# Fitting a minibinder to an ATP synthase subunit

The target is the ATP synthase F1 complex delta/epsilon subunit N-terminal domain-containing protein from Katanobacteria.

Target sequence: MPSPNSTDLLKVHVRNRSRTLFEGDAVSVTSLNNTGVFDVLAQHANFITLINKYITIKKPDLKIETIEIEKGVLRVIENKVDIYLEINPT

Starting minibinder: SREELKEEAKDLFVEIVQEAEGKGISMANKKQFMDDLAKSSSGVLLAIDFAEDTFGKEERLKKLVKKFAKLMTEYANQ

The predicted pose of the binder on its target:
């Protein structure tokens, strides 16, 4: 079967030091940073930001996965979204 | 001192990101980014992992990233 067009999808990897929490394709990623709620779609400019509260991943089948978080770093390079979460901040 | 280690690491992080801006990576408020991560031991470990993965593979940045990781490790151990 043909693969989805990778230029129209994000490759998302959410992890902390201990484990991967999500890995897969996405239409979009939504989170919160110091300027408010923001979305990442395919062909987003490269950037790095601290994130908090939640990550919402809209998958290609349009199902939504929400991961509650305290603090993390989101990095976008091309269509790859890498999210690093703080492990047990206490 | 612990505060001196943190401030040195922050300055180095700013230097690393500035050297990397030719790759088109945009990052605002670099010092506040580090201040926020340095508040906890888990944040410090995150900062090390993030910097190594993002910048540490670039040959011209390897020395700076290695020094950054060393400073943050020492900071976390104080």
């Amino acid at each position: 079967m043909p693969s989805p067009n990778s230029t129209d999808l994000l490759k998302v990897h959410v992890r902390n030091r201990s484990r991967t929490l999500f890995e897969g394709d996405a239409v979009s990623v939504t989170s919160l940073n110091n300027t408010g709620v923001f979305d990442v779609l395919a062909q987003h400019a490269n950037f790095i930001t601290l994130i908090n509260k939640y990550i919402t991943i809209k998958k290609p089948d349009l199902k939504i996965e929400t991961i509650e978080i305290e603090k993390g770093v989101l990095r976008v390079i091309e269509n790859k979204v890498d999210i690093y979460l703080e492990i047990n901040p206490t | 001192s612990r505060e001196e280690l943190k401030e040195e690491a922050k300055d180095l992080f700013v230097e690393i990101v500035q050297e990397a801006e030719g790759k088109g990576i945009s990052m605002a408020n670099k010092k506040q980014f580090m201040d926020d991560l340095a508040k906890s031991s888990s944040g410090v470990l995150l900062a090390i992992d993030f910097a190594e993965d993002t910048f540490g593979k670039e040959e011209r940045l390897k020395k700076l990233v290695k020094k950054f990781a060393k400073l943050m490790t020492e900071y976390a151990n104080q």

The site is a face of the target's strands, where hydrophobic Ile48, Leu50, Val73 and Tyr84 lie among charged Arg17, Lys71, Arg75 and Glu86. The binder covers it with its second and third helices and a loop that hydrogen-bonds to the backbone of the target's Ile48.

All structures here are computed, and every verdict on binding comes from a prediction about the interface, with nothing measured. Each mutant is built on the running best and compared with it.

## The loop and its neighboring helices

The first mutant changes the binder's Met27 to Leu and Ser42 to Thr. Met27 rests on the target's Ile48, while Ser42 hydrogen-bonds to target Glu86 and the Ile87 backbone. The pair is predicted to bind far worse. No reliable pose emerges, so the cause stays open.

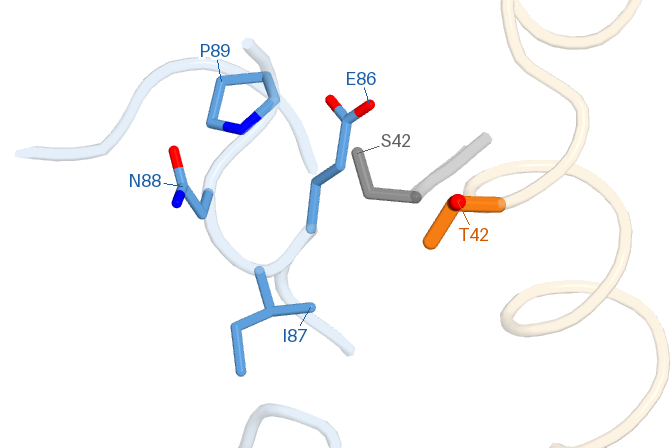
Ser42 to Thr, overlaid on the earlier pose, with the old side chain gray, the new one orange and target Glu86, Ile87, Asn88 and Pro89 blue. Here and below, any dashes link polar atoms that lie close in one sampled model; only those that persist from model to model count as bonds in the text.

Next, Met27 goes to Val, and Asp36, which touches target Leu50 and bonds to Lys71 through a backbone hydrogen bond, goes to Glu. This mutant is predicted to bind better and becomes the running best. Both positions keep their partners, and the binder's Ala28 gains a backbone hydrogen bond with target Ile48. Valine favors extended backbones and may help align the loop, though its effect is not isolated.

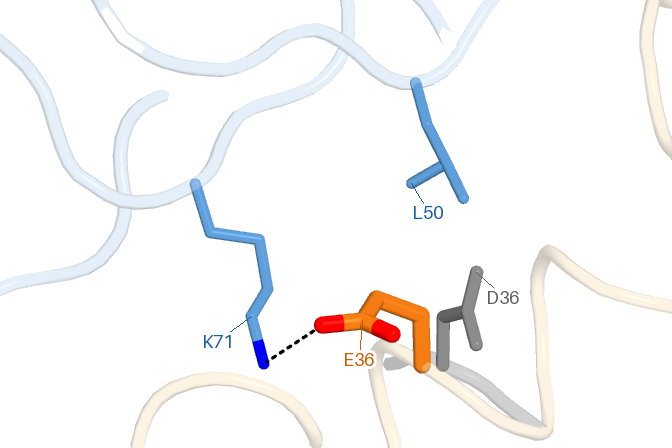
Asp36 to Glu, beside target Leu50 and Lys71.

Phe33 to Tyr comes with Leu46 to Val. Phe33 covers the target's Ile48, Thr49, Leu50 and Val73, and Leu46 meets its Val73, Tyr84, Leu85 and Glu86. The mutant is predicted to bind worse. Tyrosine adds hydrogen bonds to the target backbone, but the shorter valine misses target Val73 and Leu85, and that lost packing may outweigh them.

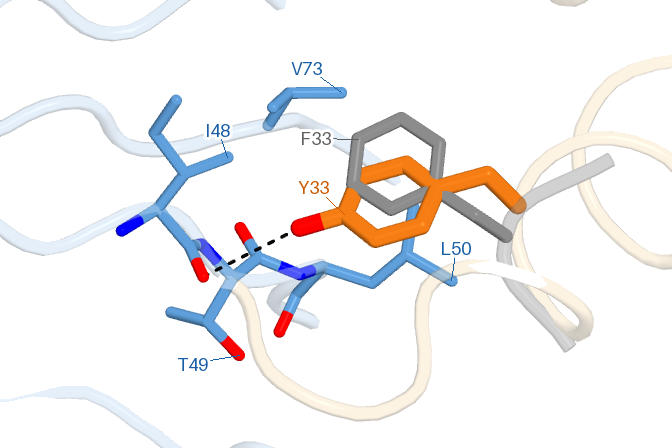
Phe33 to Tyr, with target Ile48, Thr49, Leu50 and Val73.

Ser26, paired with the backbone of target Asn46 and Ile48, becomes Asn, while Asp53, hydrogen-bonded to target Tyr84, becomes Ser. Together they are predicted to bind far worse. The existing bonds survive, and Ser53 adds one to target Arg75, so the contacts do not explain the drop. Removing a negative charge near that arginine may matter.

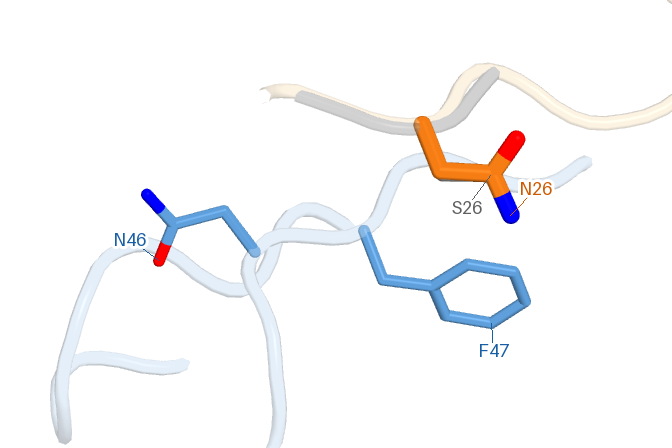
Ser26 to Asn, near target Asn46 and Phe47.

Another mutant takes Asp53 to Tyr, along with Gln32 to Phe at a position that only grazes target Leu50. It is predicted to bind far worse. Phe32 finds no lasting partner, Tyr53 touches target Tyr84 without the hydrogen bond, and the binder's Phe50 loses that ring. Extra bulk seems a poor trade for the acid.

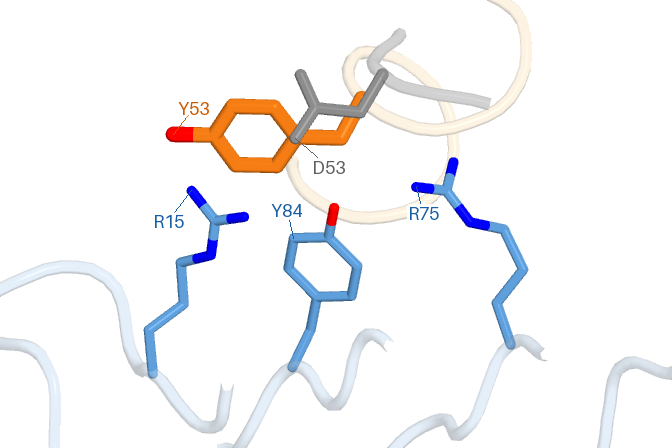
Asp53 to Tyr, among target Arg15, Arg75 and Tyr84.

## The scaffold and the hydrophobic center

Glu19 to Ile, in the first helix, and Leu61 to Ser, in a loop, replace residues with no consistent hold on the target. The result is predicted to bind better, and both substitutions carry forward. Neither new residue engages the target, but the binder's Phe55 now reaches target Ile48, perhaps because the helices settle differently.

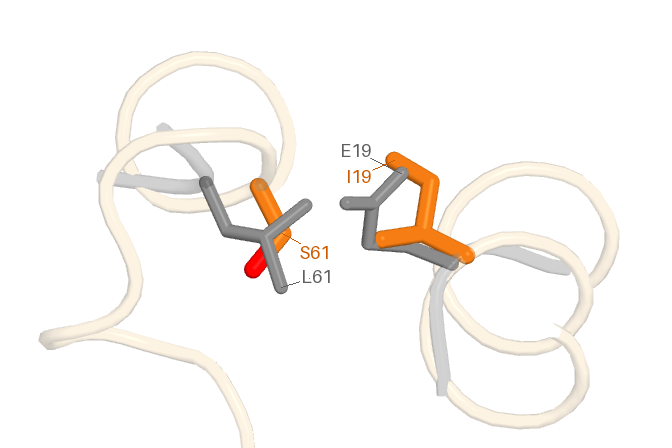
Glu19 to Ile and Leu61 to Ser, with no target residue close enough to draw.

Glu36, beside target Leu50 and Lys71, switches to Lys, and Phe50, which spans target Ile48, Val73, Arg75 and Tyr84, switches to Met. This combination is predicted to bind worse. Methionine keeps only Val73 and Tyr84 of that patch, and Lys36 puts a positive charge by the target's lysine. Either could be costly.

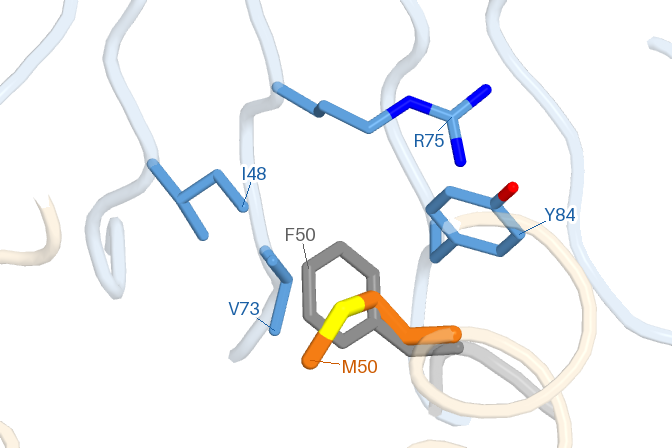
Phe50 to Met, facing target Ile48, Val73, Arg75 and Tyr84.

## The strand edge

Val17 to Ala and Gln18 to Glu, both off the interface, join Ser26 to Pro and Ala28 to Asp. Ser26 and Ala28 each pair with the backbone of target Ile48, and Ala28 also touches its Phe47 and Thr49. The mutant is predicted to bind better, so all four enter the running best. Asp28 adds a hydrogen bond to target Thr49, while Pro26 keeps the Ile48 bond but drops the one to Asn46. A stiffer loop with a polar anchor may help, but the credit cannot be divided.

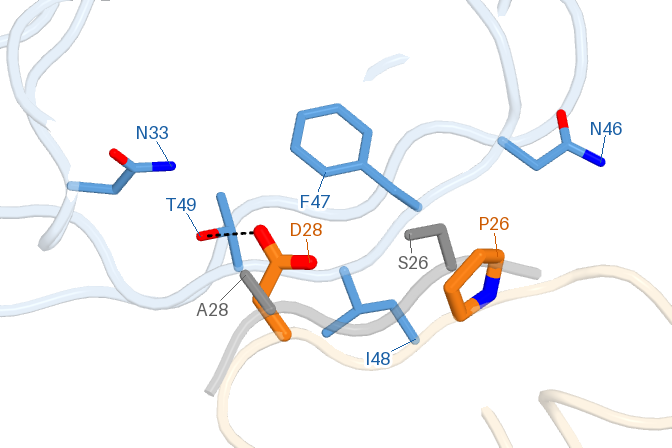
Ala28 to Asp and Ser26 to Pro, along target Asn33, Asn46, Phe47, Ile48 and Thr49.

Val27, lying against target Ile48, then becomes Pro, and Asp28 gives up its bond to target Thr49 by returning to Ala. This version is predicted to bind far worse. Positions 26 and 28 both lose their backbone bonds to the target. Since Ala28 made that bond earlier, the likelier culprit is a second consecutive proline bending the loop away.

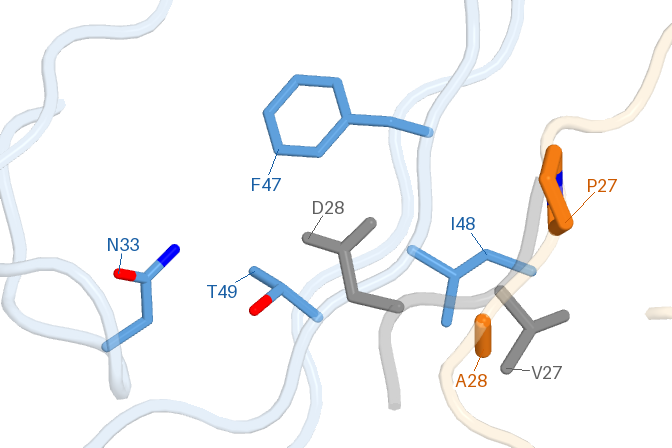
Asp28 to Ala and Val27 to Pro, by target Asn33, Phe47, Ile48 and Thr49.

## The helical face

Phe33 to Met and Phe50 to Trp alter the rings over target Ile48 and Val73. They come with Leu45 to Ile and Asp49 to Ala, where the old residues touch target Arg17, the aspartate through a salt bridge. The set is predicted to bind far worse. The model cannot place it confidently, so disturbed packing and the missing charge are only suspects.

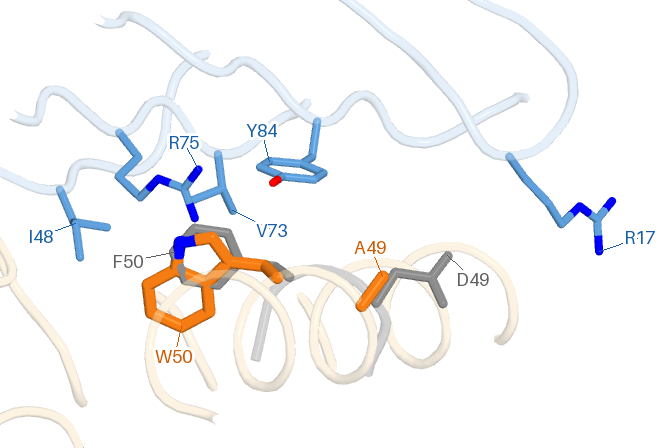
Phe50 to Trp and Asp49 to Ala, with target Arg17, Ile48, Val73, Arg75 and Tyr84.

Leu37 to Phe changes a contact with target Leu50 and Lys71, and Phe55 to Leu changes one with target Ile48. These substitutions are predicted to bind far worse as a pair. Phe37 trades the target's Lys71 for Val73, Leu55 hardly reaches Ile48, and the binder's Phe50 and Thr54 lose contact or bonding with target Arg75. Redistributing bulk may tilt the helices.

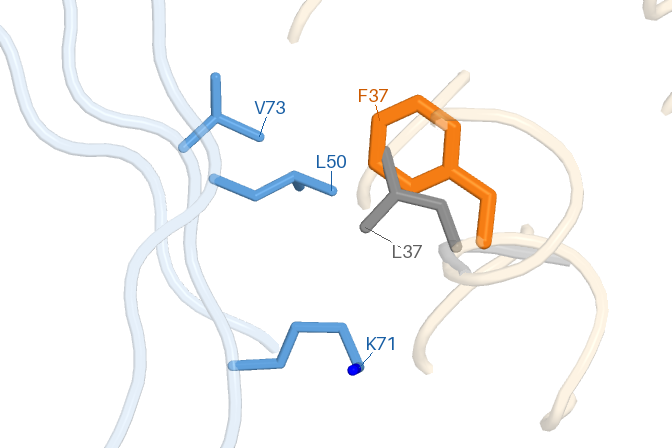
Leu37 to Phe, near target Leu50, Lys71 and Val73.

Phe33 to Asn and Leu46 to Ala replace residues over target Val73, while Leu45 to His and Asp49 to Gln replace the partners of target Arg17. The design is predicted to bind far worse and has no dependable pose. Plausibly, too much hydrophobic surface disappears along with the salt bridge.

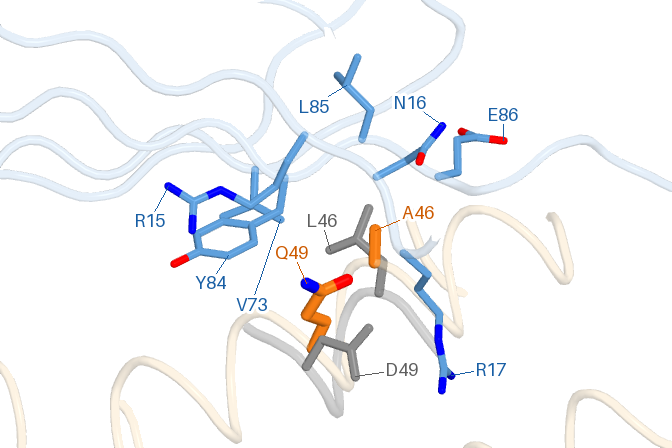
Leu46 to Ala and Asp49 to Gln, with target residues including Arg17, Val73, Tyr84, Leu85 and Glu86.

Leu45, against target Arg17, becomes Lys, and Phe55, against target Ile48, becomes Tyr. The mutant is predicted to bind worse. Lys45 brings a like charge close to the arginine, which probably repels it. Tyr55 only brushes its partner, and the binder's Asp28 loses its bond to target Thr49.

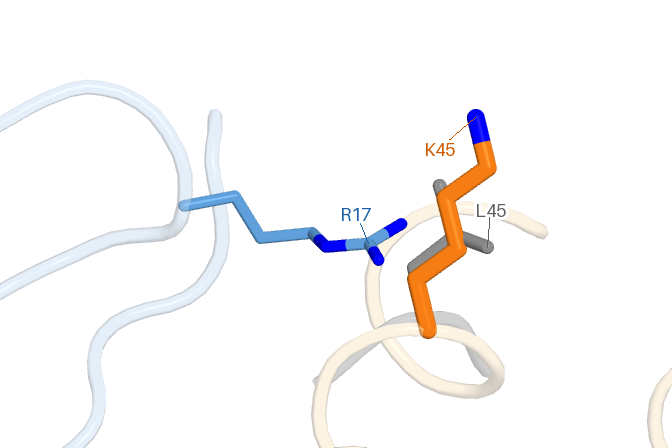
Leu45 to Lys, next to target Arg17.

## The charged rim and the aromatic patch

Glu36 to Asp, Ser42 to Ala and Asp49 to Pro change the polar partners of target Lys71, Glu86 and Arg17, respectively. Phe50 to Ile, over target Val73 and Tyr84, accompanies them. This mutant is predicted to bind far worse. The salt bridges at 36 and 49 vanish, as does the hydrogen bond at 42, and Ile50 misses target Ile48 and Arg75. Proline may also distort the helix.

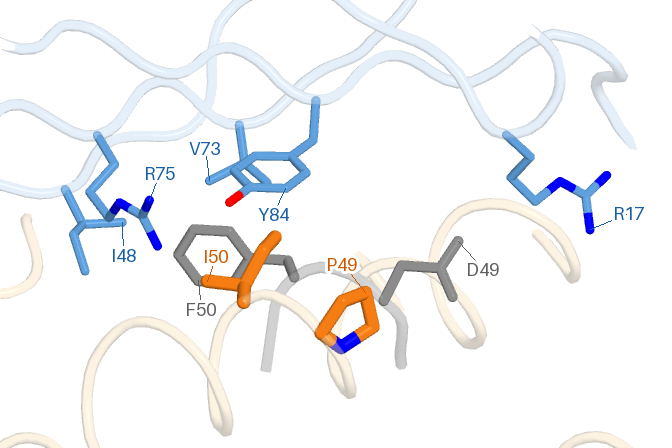
Phe50 to Ile and Asp49 to Pro, with target Arg17, Ile48, Val73, Arg75 and Tyr84.

Asp28 to Leu and Gly43 to Tyr replace residues bonded to target Thr49 and Glu86. With them come Asp49 to Gln, at target Arg17, and Phe50 to Trp, over target Val73. The combination is predicted to bind far worse, with no trustworthy placement. Crowding is possible, particularly where a ring replaces glycine, and two acids are gone.

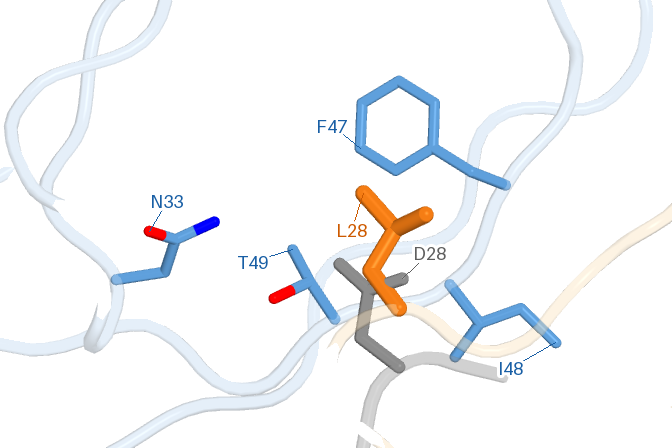
Asp28 to Leu, near target Asn33, Phe47, Ile48 and Thr49.

Phe50 to Tyr and Asp53 to Trp enlarge two neighbors of target Tyr84. They are predicted to bind far worse together. Trp53 reaches target Arg15 and Asp82 but makes no hydrogen bond to Tyr84. Tyr50 loses target Arg75, as does the hydrogen bond from the binder's Thr54. A wider footprint apparently cannot replace those interactions.

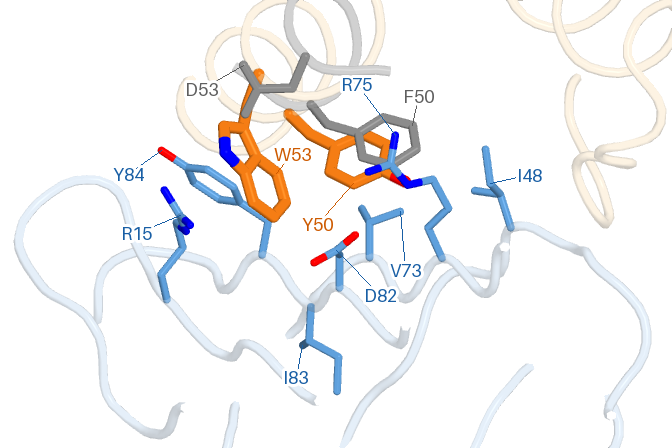
Phe50 to Tyr and Asp53 to Trp, with target residues including Arg15, Arg75, Asp82 and Tyr84.

Ser42, hydrogen-bonded to target Glu86, goes to His, while Phe50 again goes to Ile over target Val73 and Tyr84. This design is predicted to bind far worse. His42 touches the glutamate without bonding, and Ile50 again falls short of target Ile48 and Arg75. Both losses probably contribute.

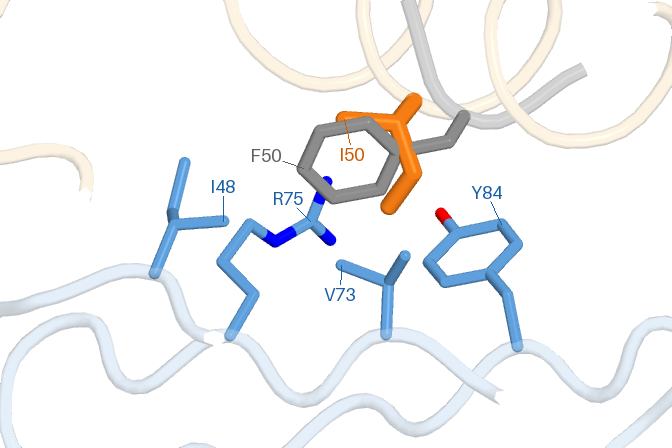
Phe50 to Ile, facing target Ile48, Val73, Arg75 and Tyr84.

Phe33, over target Ile48, Leu50 and Val73, becomes Asn, and Leu45, at target Arg17, becomes Ile. The mutant is predicted to bind worse. Ile45 keeps its partner, but Asn33 retains only target Leu50. A small polar side chain likely leaves this hydrophobic patch poorly covered.

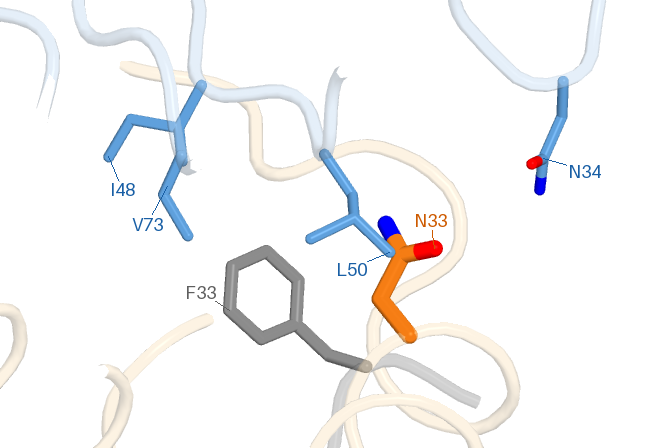
Phe33 to Asn, with target Asn34, Ile48, Leu50 and Val73.

## What this target wants

The best design overall carries Val17 to Ala, Gln18 to Glu, Glu19 to Ile, Ser26 to Pro, Met27 to Val, Ala28 to Asp, Asp36 to Glu and Leu61 to Ser. It is predicted to bind far better than the start, with a confidently modelled interface.

Final sequence: SREELKEEAKDLFVEIAEIAEGKGIPVDNKKQFMDELAKSSSGVLLAIDFAEDTFGKEERSKKLVKKFAKLMTEYANQ

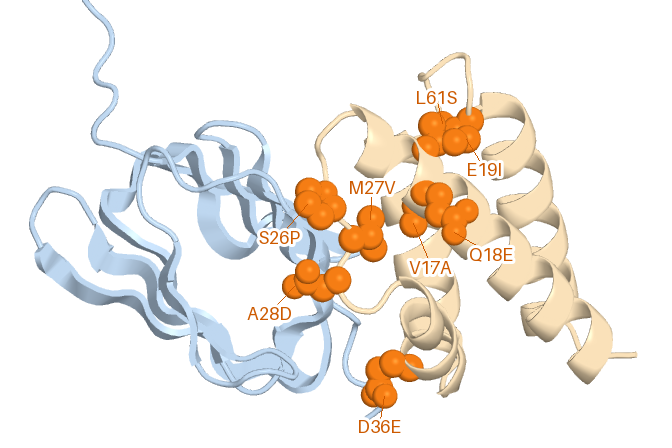
The final complex, with the target pale blue, the binder pale orange and side chains that differ from the start as orange spheres.

Because substitutions came in groups, preferences at single positions are inferences. The predictions favor a binder loop that pairs with the backbone of target Ile48, here Pro26, Val27 and Asp28. Over the target's Ile48, Leu50, Val73 and Tyr84, they favor hydrophobic side chains of well-matched size: phenylalanine at binder positions 33, 50 and 55, and leucine at 37 and 46.

Around that center, they favor acids on the binder, with Glu36 facing target Lys71, Asp49 facing Arg17 and Asp53 facing Tyr84. Small residues suit the approach to target Glu86, where the binder's Ser40, Ser42 and Gly43 make hydrogen bonds. The changes to avoid are positive charges beside target Arg17 or Lys71, proline at binder position 27, resizing the central hydrophobic residues, and trading the rim's hydrogen bonds for bulk.